Nanobody substitutions on a helical face of FliJ

The surface covered by this nanobody was a long helical face of the flagellar protein FliJ from Rhodobacterales. One stretch of helix was rich in acidic side chains, while another, much later in the sequence, contributed lysines, a glutamine and a phenylalanine. Aliphatic residues from both offered nonpolar patches among the charges.

Target sequence: MSAKRRRALALMERLRGLDIDEVSREMADARSQMEKLTASRTELREKLETERNVTRPEALPYVSSFVEAVTRQIRRIDAKITDLEPVLSKFEDQMRELYREQKVYESVRLRDLRNEQIAAEKRETAEMEELTLLRWNR

Starting nanobody sequence: QVQLQESGGGLVQPGGSLRLSCAASGFTGEILAERWYRQAPGEEREFVAFILTVLGYTNYADSVKGRFTISRDNGKNTLYLQMNSLKPEDTAVYFCVALASGKPPSWGQGTQVTVSS

Modelled complex:
């Protein structure tokens, strides 16, 4: 058990932490794009509800064309959301794996440190017992 | 693991333009997102631009909006940063970062951009 091994484990733990930070930033940017798509779809759906309540006869010929155009836009947004969902899922999987790896390095490092502390305590106890015996045998 | 190599940096006068490239090689798999950062001496690393490879969504730092354009050539697996109307405060080492599916983020070595008269 060596301090060199513990320093190497701490470095790996820290490098995973930097990877986690970068993936988290990438995820936040991708989630922001998903939020923009979802908000746009909600706005367009609200426009469709408003137009379904129109009762003026002079507006009726334009309502069908408007509904068709907005419906096409909603379909385009739905397709983009469908394309983006697997990417967000892959970011989440990557985050989970990075956290798992960091936890492994942390656990091994802390166990190694505890083992060194136990070994140091055993050496100190043995030294004190030896000194006590030397006093008795004087 | 993905290997990234930046190029295209150099010395330009204020108002000039440069195009940075970031070529990805090795095991690239599915690249999910790419980003440019920059770092001037004695300063913290600063976000510059982001591209999501699905759908091509982009985002920029406020300091570079309207002047810089991030883009990607999927066929060449190469990321670009077109830098126009360059200012002395754009002087920095520019780094690309790629996140490939199932791999940790990969960083390039950086390319120097110097804007001075």
């Amino acid at each position: 058990m060596s301090a060199k091994r513990r320093r190497a484990l701490a470095l790996m733990e820290r490098l995973r932490g930097l990877d986690i930070d970068e993936v988290s930033r990438e995820m936040a940017d991708a989630r922001s794009q998903m939020e923009k798509l979802t908000a746009s779809r909600t706005e367009l759906r609200e426009k469709l509800e408003t137009e379904r309540n129109v009762t003026r006869p002079e507006a009726l010929p334009y309502v069908s064309s408007f509904v068709e155009a907005v419906t096409r836009q909603i379909r385009r947004i739905d397709a983009k959301i469908t394309d983006l969902e697997p990417v967000l899922s892959k970011f989440e999987d990557q985050m989970r794996e990075l956290y798992r790896e960091q936890k492994v390095y942390e656990s091994v490092r802390l166990r190694d440190l505890r083992n060194e502390q136990i070994a140091a305590e055993k050496r100190e106890t043995a030294e004190m017992e030896e000194l006590t015996l030397l006093r008795w045998n004087r | 693991q993905v290997q990234l190599q930046e190029s295209g940096g150099g010395l330009v006068q204020p108002g000039g333009s440069l195009r940075l490239s970031c070529a990805a090689s090795g095991f690239t798999g599915e690249i999910l997102a790419e980003r440019w950062y920059r770092q001037a001496p004695g300063e913290e690393r600063e976000f510059v631009a982001f591209i999501l490879t699905v759908l091509g969504y982009t985002n920029y730092a406020d300091s570079v909006k309207g002047r810089f354009t991030i883009s990607r050539d999927n066929g060449k697996n190469t990321l670009y940063l077109q830098m126009n109307s360059l200012k002395p405060e754009d002087t920095a080492v520019y780094f690309c970062v790629a996140l490939a599916s199932g791999k940790p983020p990969s960083w390039g070595q950086g390319t120097q951009v110097t804007v001075s008269s």

All structures and binding outcomes here were computational predictions, with nothing measured experimentally. Residues were numbered sequentially along each chain, without an antibody numbering scheme. Each mutant was made from the baseline, meaning the best design up to that point.

The first mutant combined R35K, L55K, Y57M and P104W. In the binder's CDR1, Arg35 had formed salt bridges with target Glu26 and Asp29 and a hydrogen bond to the backbone of target Arg25. In CDR2, Leu55 had rested on target Lys80 and Tyr57 on target Gln33 and Leu37, while Pro104 in CDR3 had only grazed the surface. The mutant was predicted to bind more weakly, and it had no reliable placement on the target. Lysine may have been unable to reproduce arginine's network of polar contacts, but any of the substitutions could have been responsible.

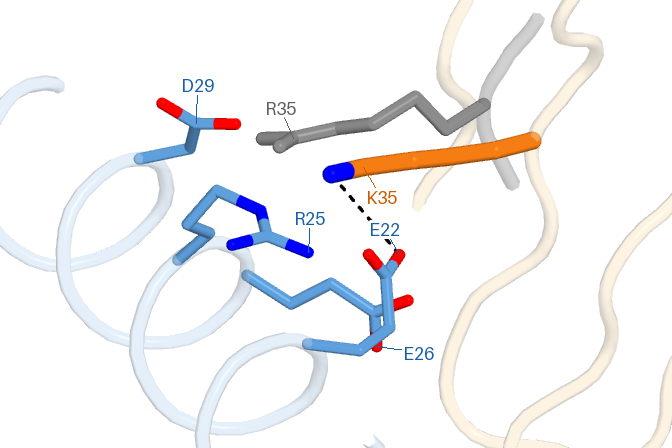
R35K beside target Glu22, Arg25, Glu26 and Asp29, with the old side chain in gray, the new one in orange and target residues in blue. In every panel, a dashed line is a polar contact in that particular model; the text counts only contacts that most of the models share.

Next came V97Y and L99M in CDR3. Binder Val97 had sat against target Glu22, and binder Leu99 against target Val23, Glu26 and Phe91. Predicted affinity decreased, and the binding arrangement was too uncertain to show new contacts. A bulky ring or a longer, more flexible chain may have fitted poorly where branched side chains had been.

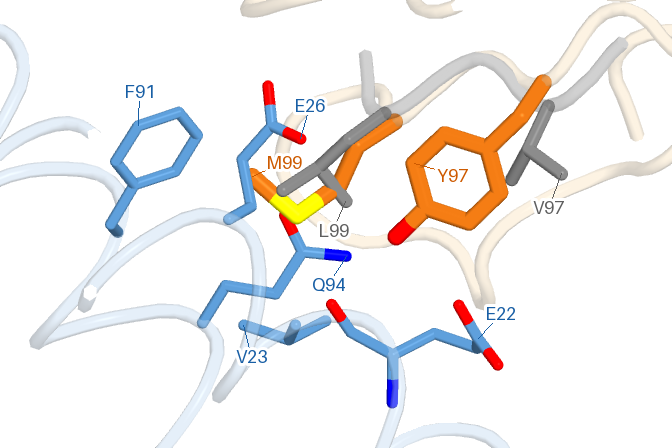
V97Y and L99M with target Glu22, Val23, Glu26, Phe91 and Gln94.

Another mutant carried E30Y, L52F, G102N and P104H. Glu30 in CDR1 had made a salt bridge with target Lys90, and Leu52 in CDR2 had touched target Ala30 and Phe91. Both CDR3 residues had made only glancing contact. The predicted effect was negative, with no dependable model of the complex. Losing the charge pair or crowding the leucine's site could have contributed, though neither was tested alone.

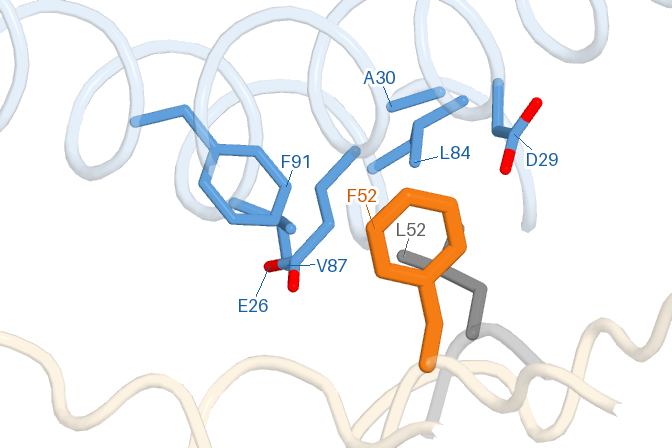
L52F among target Glu26, Asp29, Ala30, Leu84, Val87 and Phe91.

G102H and P105V were then paired in CDR3. Binder Gly102 had brushed target Gln94, whereas binder Pro105 had lain across target Asp19, Glu22 and Val23. The pair was predicted to impair binding, and its contacts could not be assigned. Glycine permits unusual backbone angles and proline restricts the backbone, so either replacement might have disturbed the loop's shape.

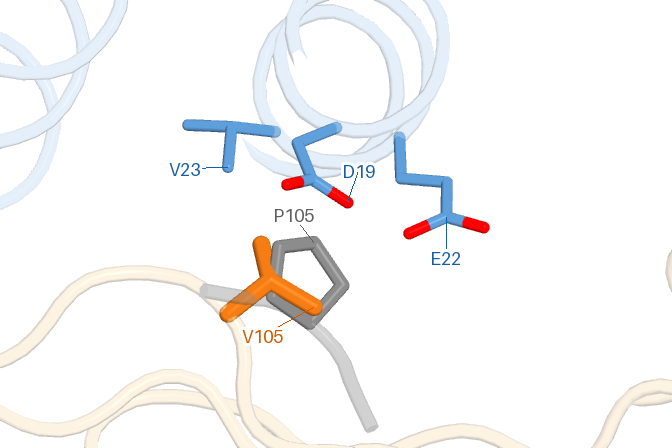
P105V next to target Asp19, Glu22 and Val23.

Y57D by itself replaced the CDR2 ring that had leaned on target Gln33 and Leu37. This mutant was predicted to bind more weakly, and no trustworthy pose emerged. Aspartate is costly to remove from water, so its charge may have been a poor match for a neutral amide and a leucine.

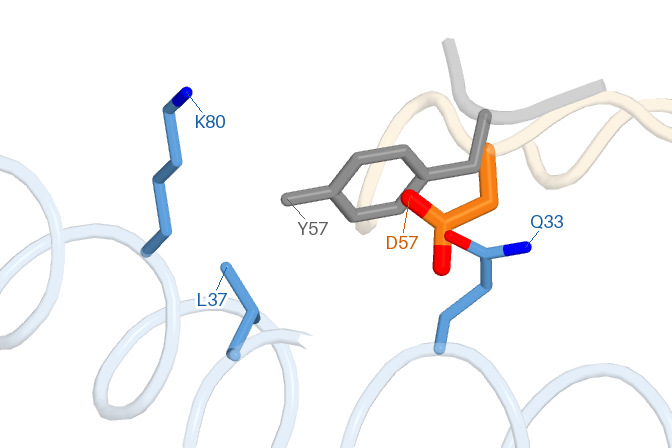
Y57D laid onto the earlier design's pose, near target Gln33, Leu37 and Lys80.

G102N was also tried alone, at the CDR3 glycine that had skimmed target Gln94. Predicted affinity decreased, so the starting design remained the baseline. The mutant's position on the target was uncertain, and so faint an original contact explained little. The loop may have needed glycine's flexibility or small size, which would also fit both earlier mutants that replaced it.

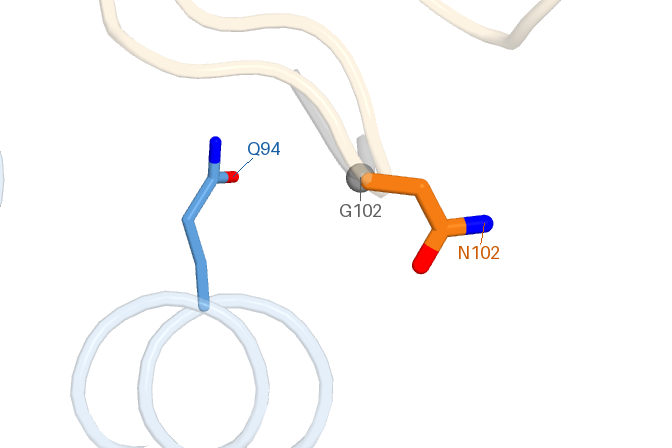
G102N with target Gln94.

One residue along, K103H changed a binder lysine whose backbone had been hydrogen-bonded to target Gln94. The substitution was predicted to improve binding and entered the baseline. His103 kept the same bond, as a main-chain interaction can with many side chains. The contacts did not explain the gain.

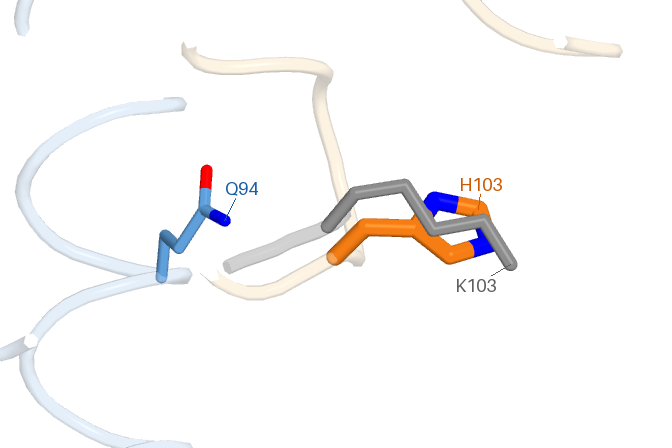
K103H with target Gln94.

P104R followed, at a CDR3 proline that had been just within reach of target Arg16, Asp19 and Leu98. Predicted affinity increased, and the substitution was carried forward. Arg104 now lay against those residues and formed a salt bridge with target Glu101. Its long chain and terminal charge probably turned a loose edge into useful interface, outweighing any repulsion from target Arg16 nearby.

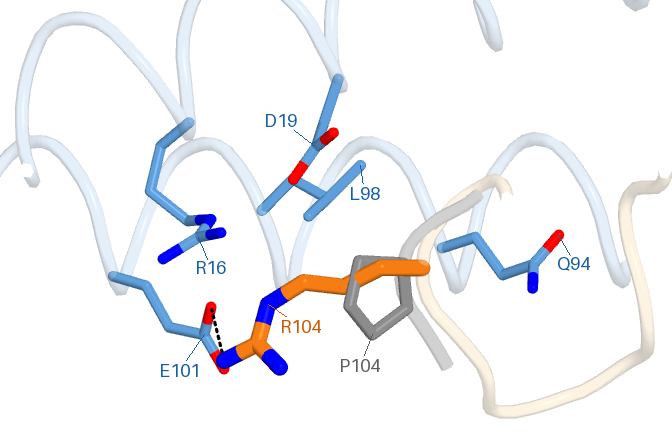
P104R among target Arg16, Asp19, Gln94, Leu98 and Glu101.

The next mutant combined L32F, R35W, N59K and S101Y. Leu32 in CDR1 had contacted target Lys90 and Phe91, and binder Arg35 had still engaged target Arg25, Glu26 and Asp29. Asn59 in CDR2 had lightly touched target Asp29, as Ser101 in CDR3 had target Lys90 and Gln94. The predicted effect was strongly negative, and the nanobody could not be placed with confidence. Removing arginine from the acidic patch was a plausible cause, although this combination could not establish that.

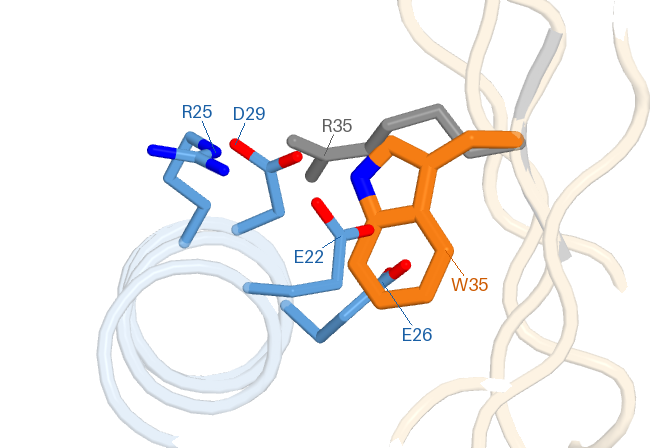
R35W laid onto the earlier design's pose, with target Glu22, Arg25, Glu26 and Asp29.

E34M swapped a charged CDR1 residue with no persistent target contact for a nonpolar one. Predicted affinity was essentially unchanged, and the baseline kept Glu34. Methionine found no lasting partner either, which probably explained why the change in chemistry mattered so little.

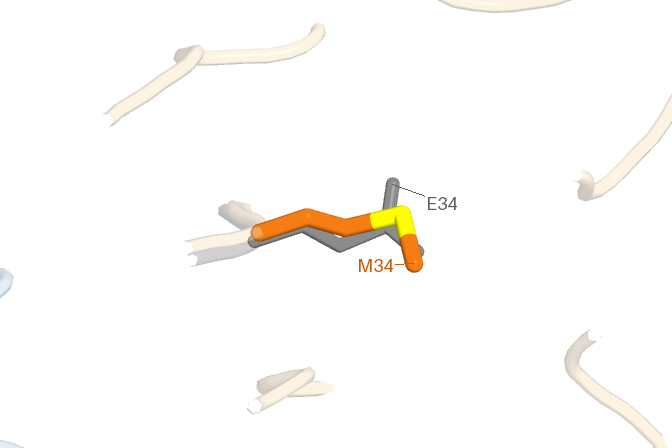
E34M, with no target residue close enough to be drawn.

L99V and H103R were made together in CDR3. Binder Leu99 had touched target Val23, Glu26, Phe91 and Gln94, and binder His103 had held the backbone hydrogen bond to target Gln94. The mutant was predicted to bind more tightly and became the baseline. Arg103 preserved that bond, and Val99 kept the leucine's partners except Gln94. Elsewhere, binder Leu52 lost contact with target Phe91. A smaller residue may have seated the loop better, or added positive charge may have suited the acidic surface, but the contacts showed no clear gain and neither substitution was isolated.

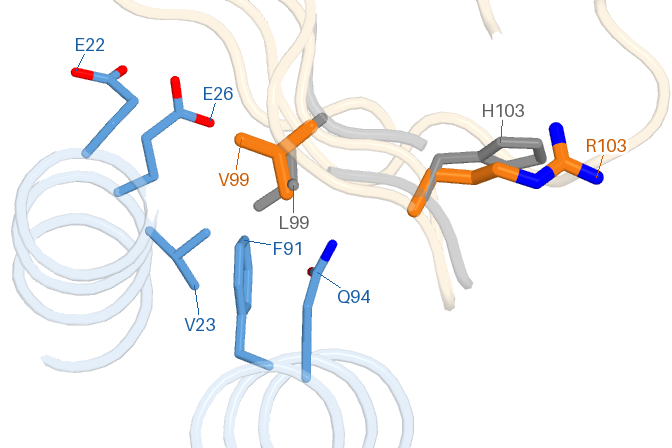
L99V and H103R with target Glu22, Val23, Glu26, Phe91 and Gln94.

T53V exchanged a hydroxyl for a methyl group at a CDR2 position that had made no consistent contact with FliJ. The predicted effect was neutral, leaving the baseline as it was. Valine likewise stayed off the target, and its similar shape presumably left the loop undisturbed.

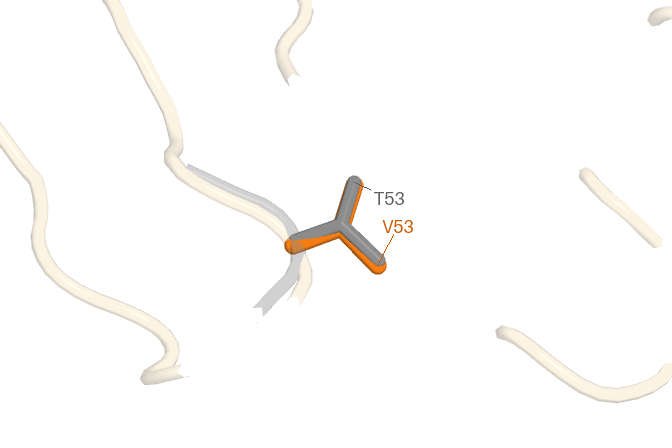
T53V, with no target residue near enough to be shown.

S101A removed the hydroxyl from a CDR3 serine that had grazed target Lys90. The mutant was predicted to bind about as tightly as the baseline and did not replace it. Alanine made the same marginal contact, suggesting that the hydroxyl had contributed little.

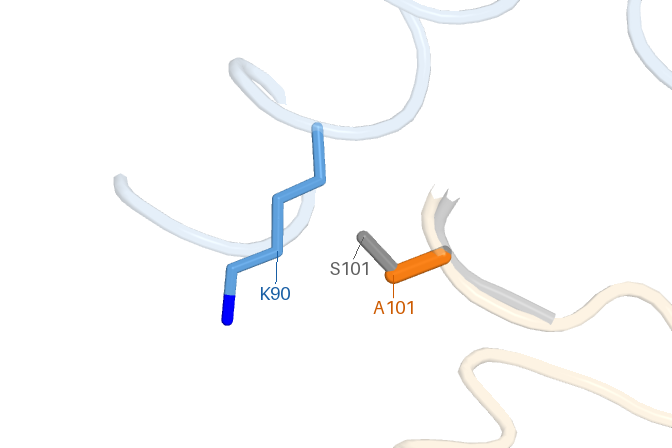
S101A near target Lys90.

T53V and S101A then reappeared alongside A33S and Y57A. Ala33 in CDR1 had sat against target Glu26, and binder Tyr57 had still covered target Gln33 and Leu37. The combination was predicted to improve binding, and all four substitutions were kept. Binder Ser33 formed a hydrogen bond to target Glu26. Binder Ala57 retained target Gln33 but gave up Leu37, and binder Leu52 now reached that glutamine too. Binder Val53 remained off the interface, while Ala101 only brushed target Lys90 and Gln94.

Since T53V and S101A had each been neutral, the likelier contributors were the new hydrogen bond and a closer CDR2 fit without the ring, though their effects were not separated. The tolerance for alanine also suggested that Y57D had suffered more from introducing aspartate than from losing tyrosine.

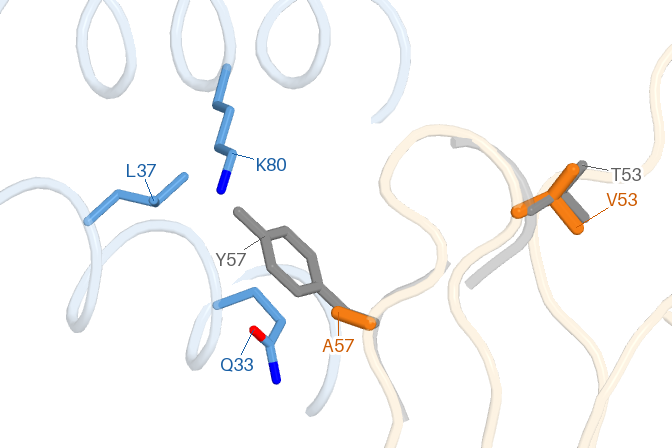
Y57A and T53V with target Gln33, Leu37 and Lys80.

Another mutant brought together V54W, V99Y, A101S and P105N. Val54 in CDR2 had contacted target Asp83 and Val87. In CDR3, Val99 had rested on target Val23, Glu26 and Phe91, Pro105 had covered target Asp19, Glu22 and Val23, and Ala101 had been peripheral. Predicted affinity decreased sharply, and no credible bound arrangement was found. Large rings may have overfilled the valine sites, and asparagine may have loosened the loop, but the causes could not be separated.

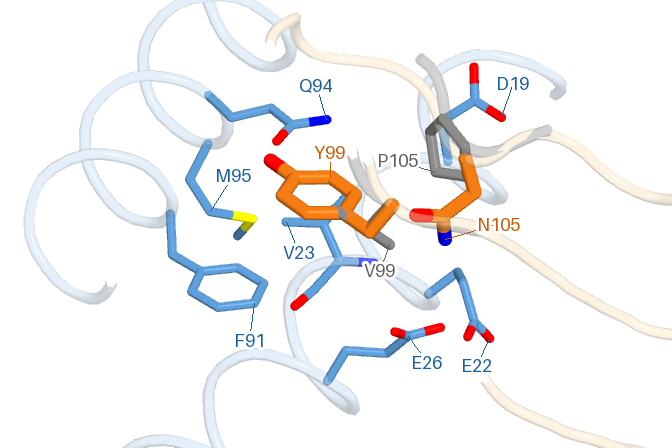
V99Y and P105N laid onto the earlier design's pose, with target Asp19, Glu22, Val23, Glu26, Phe91, Gln94 and Met95.

R35W was then made alone. Binder Arg35 had lain along target Arg25 and Glu26, hydrogen-bonding to the Arg25 backbone and forming a salt bridge with target Asp29. The mutant was predicted to bind far more weakly and yielded no reliable contacts. Tryptophan removed a possible repulsion from target Arg25, but its rigid, neutral ring could not pair with a carboxylate. Lost polar contacts, added bulk or both probably caused the drop, and this substitution could have been enough to explain the earlier combination that contained it.

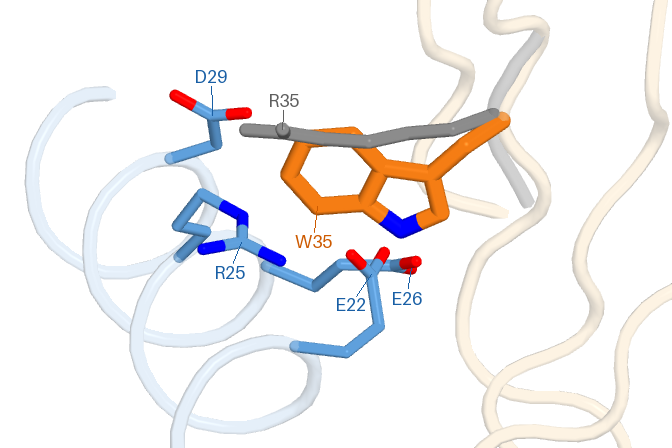
R35W superimposed on the earlier design's pose, beside target Glu22, Arg25, Glu26 and Asp29.

The best design overall therefore differed from the start by A33S, T53V, Y57A, L99V, S101A, K103R and P104R. It was predicted to bind far more tightly than the starting nanobody, and its interface was modelled with confidence.

Final nanobody sequence: QVQLQESGGGLVQPGGSLRLSCAASGFTGEILSERWYRQAPGEEREFVAFILVVLGATNYADSVKGRFTISRDNGKNTLYLQMNSLKPEDTAVYFCVAVAAGRRPSWGQGTQVTVSS

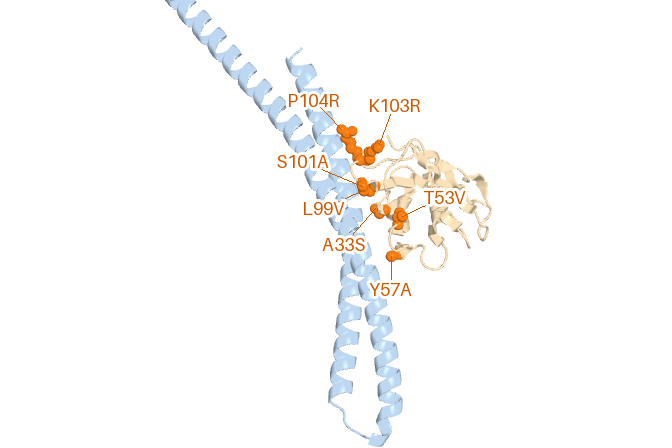
The whole final complex, with the target in pale blue, the binder in pale orange and side chains that differ from the start as orange spheres.

Taken together, the predictions favored a binder that met FliJ's acidic residues with arginines and hydrogen-bond donors. The clearest evidence was for binder Arg35, paired with target Asp29, and binder Arg104, paired with target Glu101. Binder Ser33 bonded to target Glu26, framework Tyr37 to target Glu22 and Arg25, and binder Glu30 complemented target Lys90. Target Gln94 was held by the backbone of binder Ala100 and Arg103, in a loop that fared best with glycine at 102.

For packing, the predictions favored compact nonpolar side chains, namely binder Leu32, Leu52, Val54, Leu55, Val97, Val99 and Pro105, supported by the existing rings of Phe50 and Trp107. Alanine sufficed at binder position 57, and the single substitutions at 34, 53 and 101 made little difference. The predictions argued directly against tryptophan at 35, aspartate at 57 and asparagine at 102. They also disfavored new aromatic rings at the compact packing sites, although that warning rested only on mutants with several substitutions.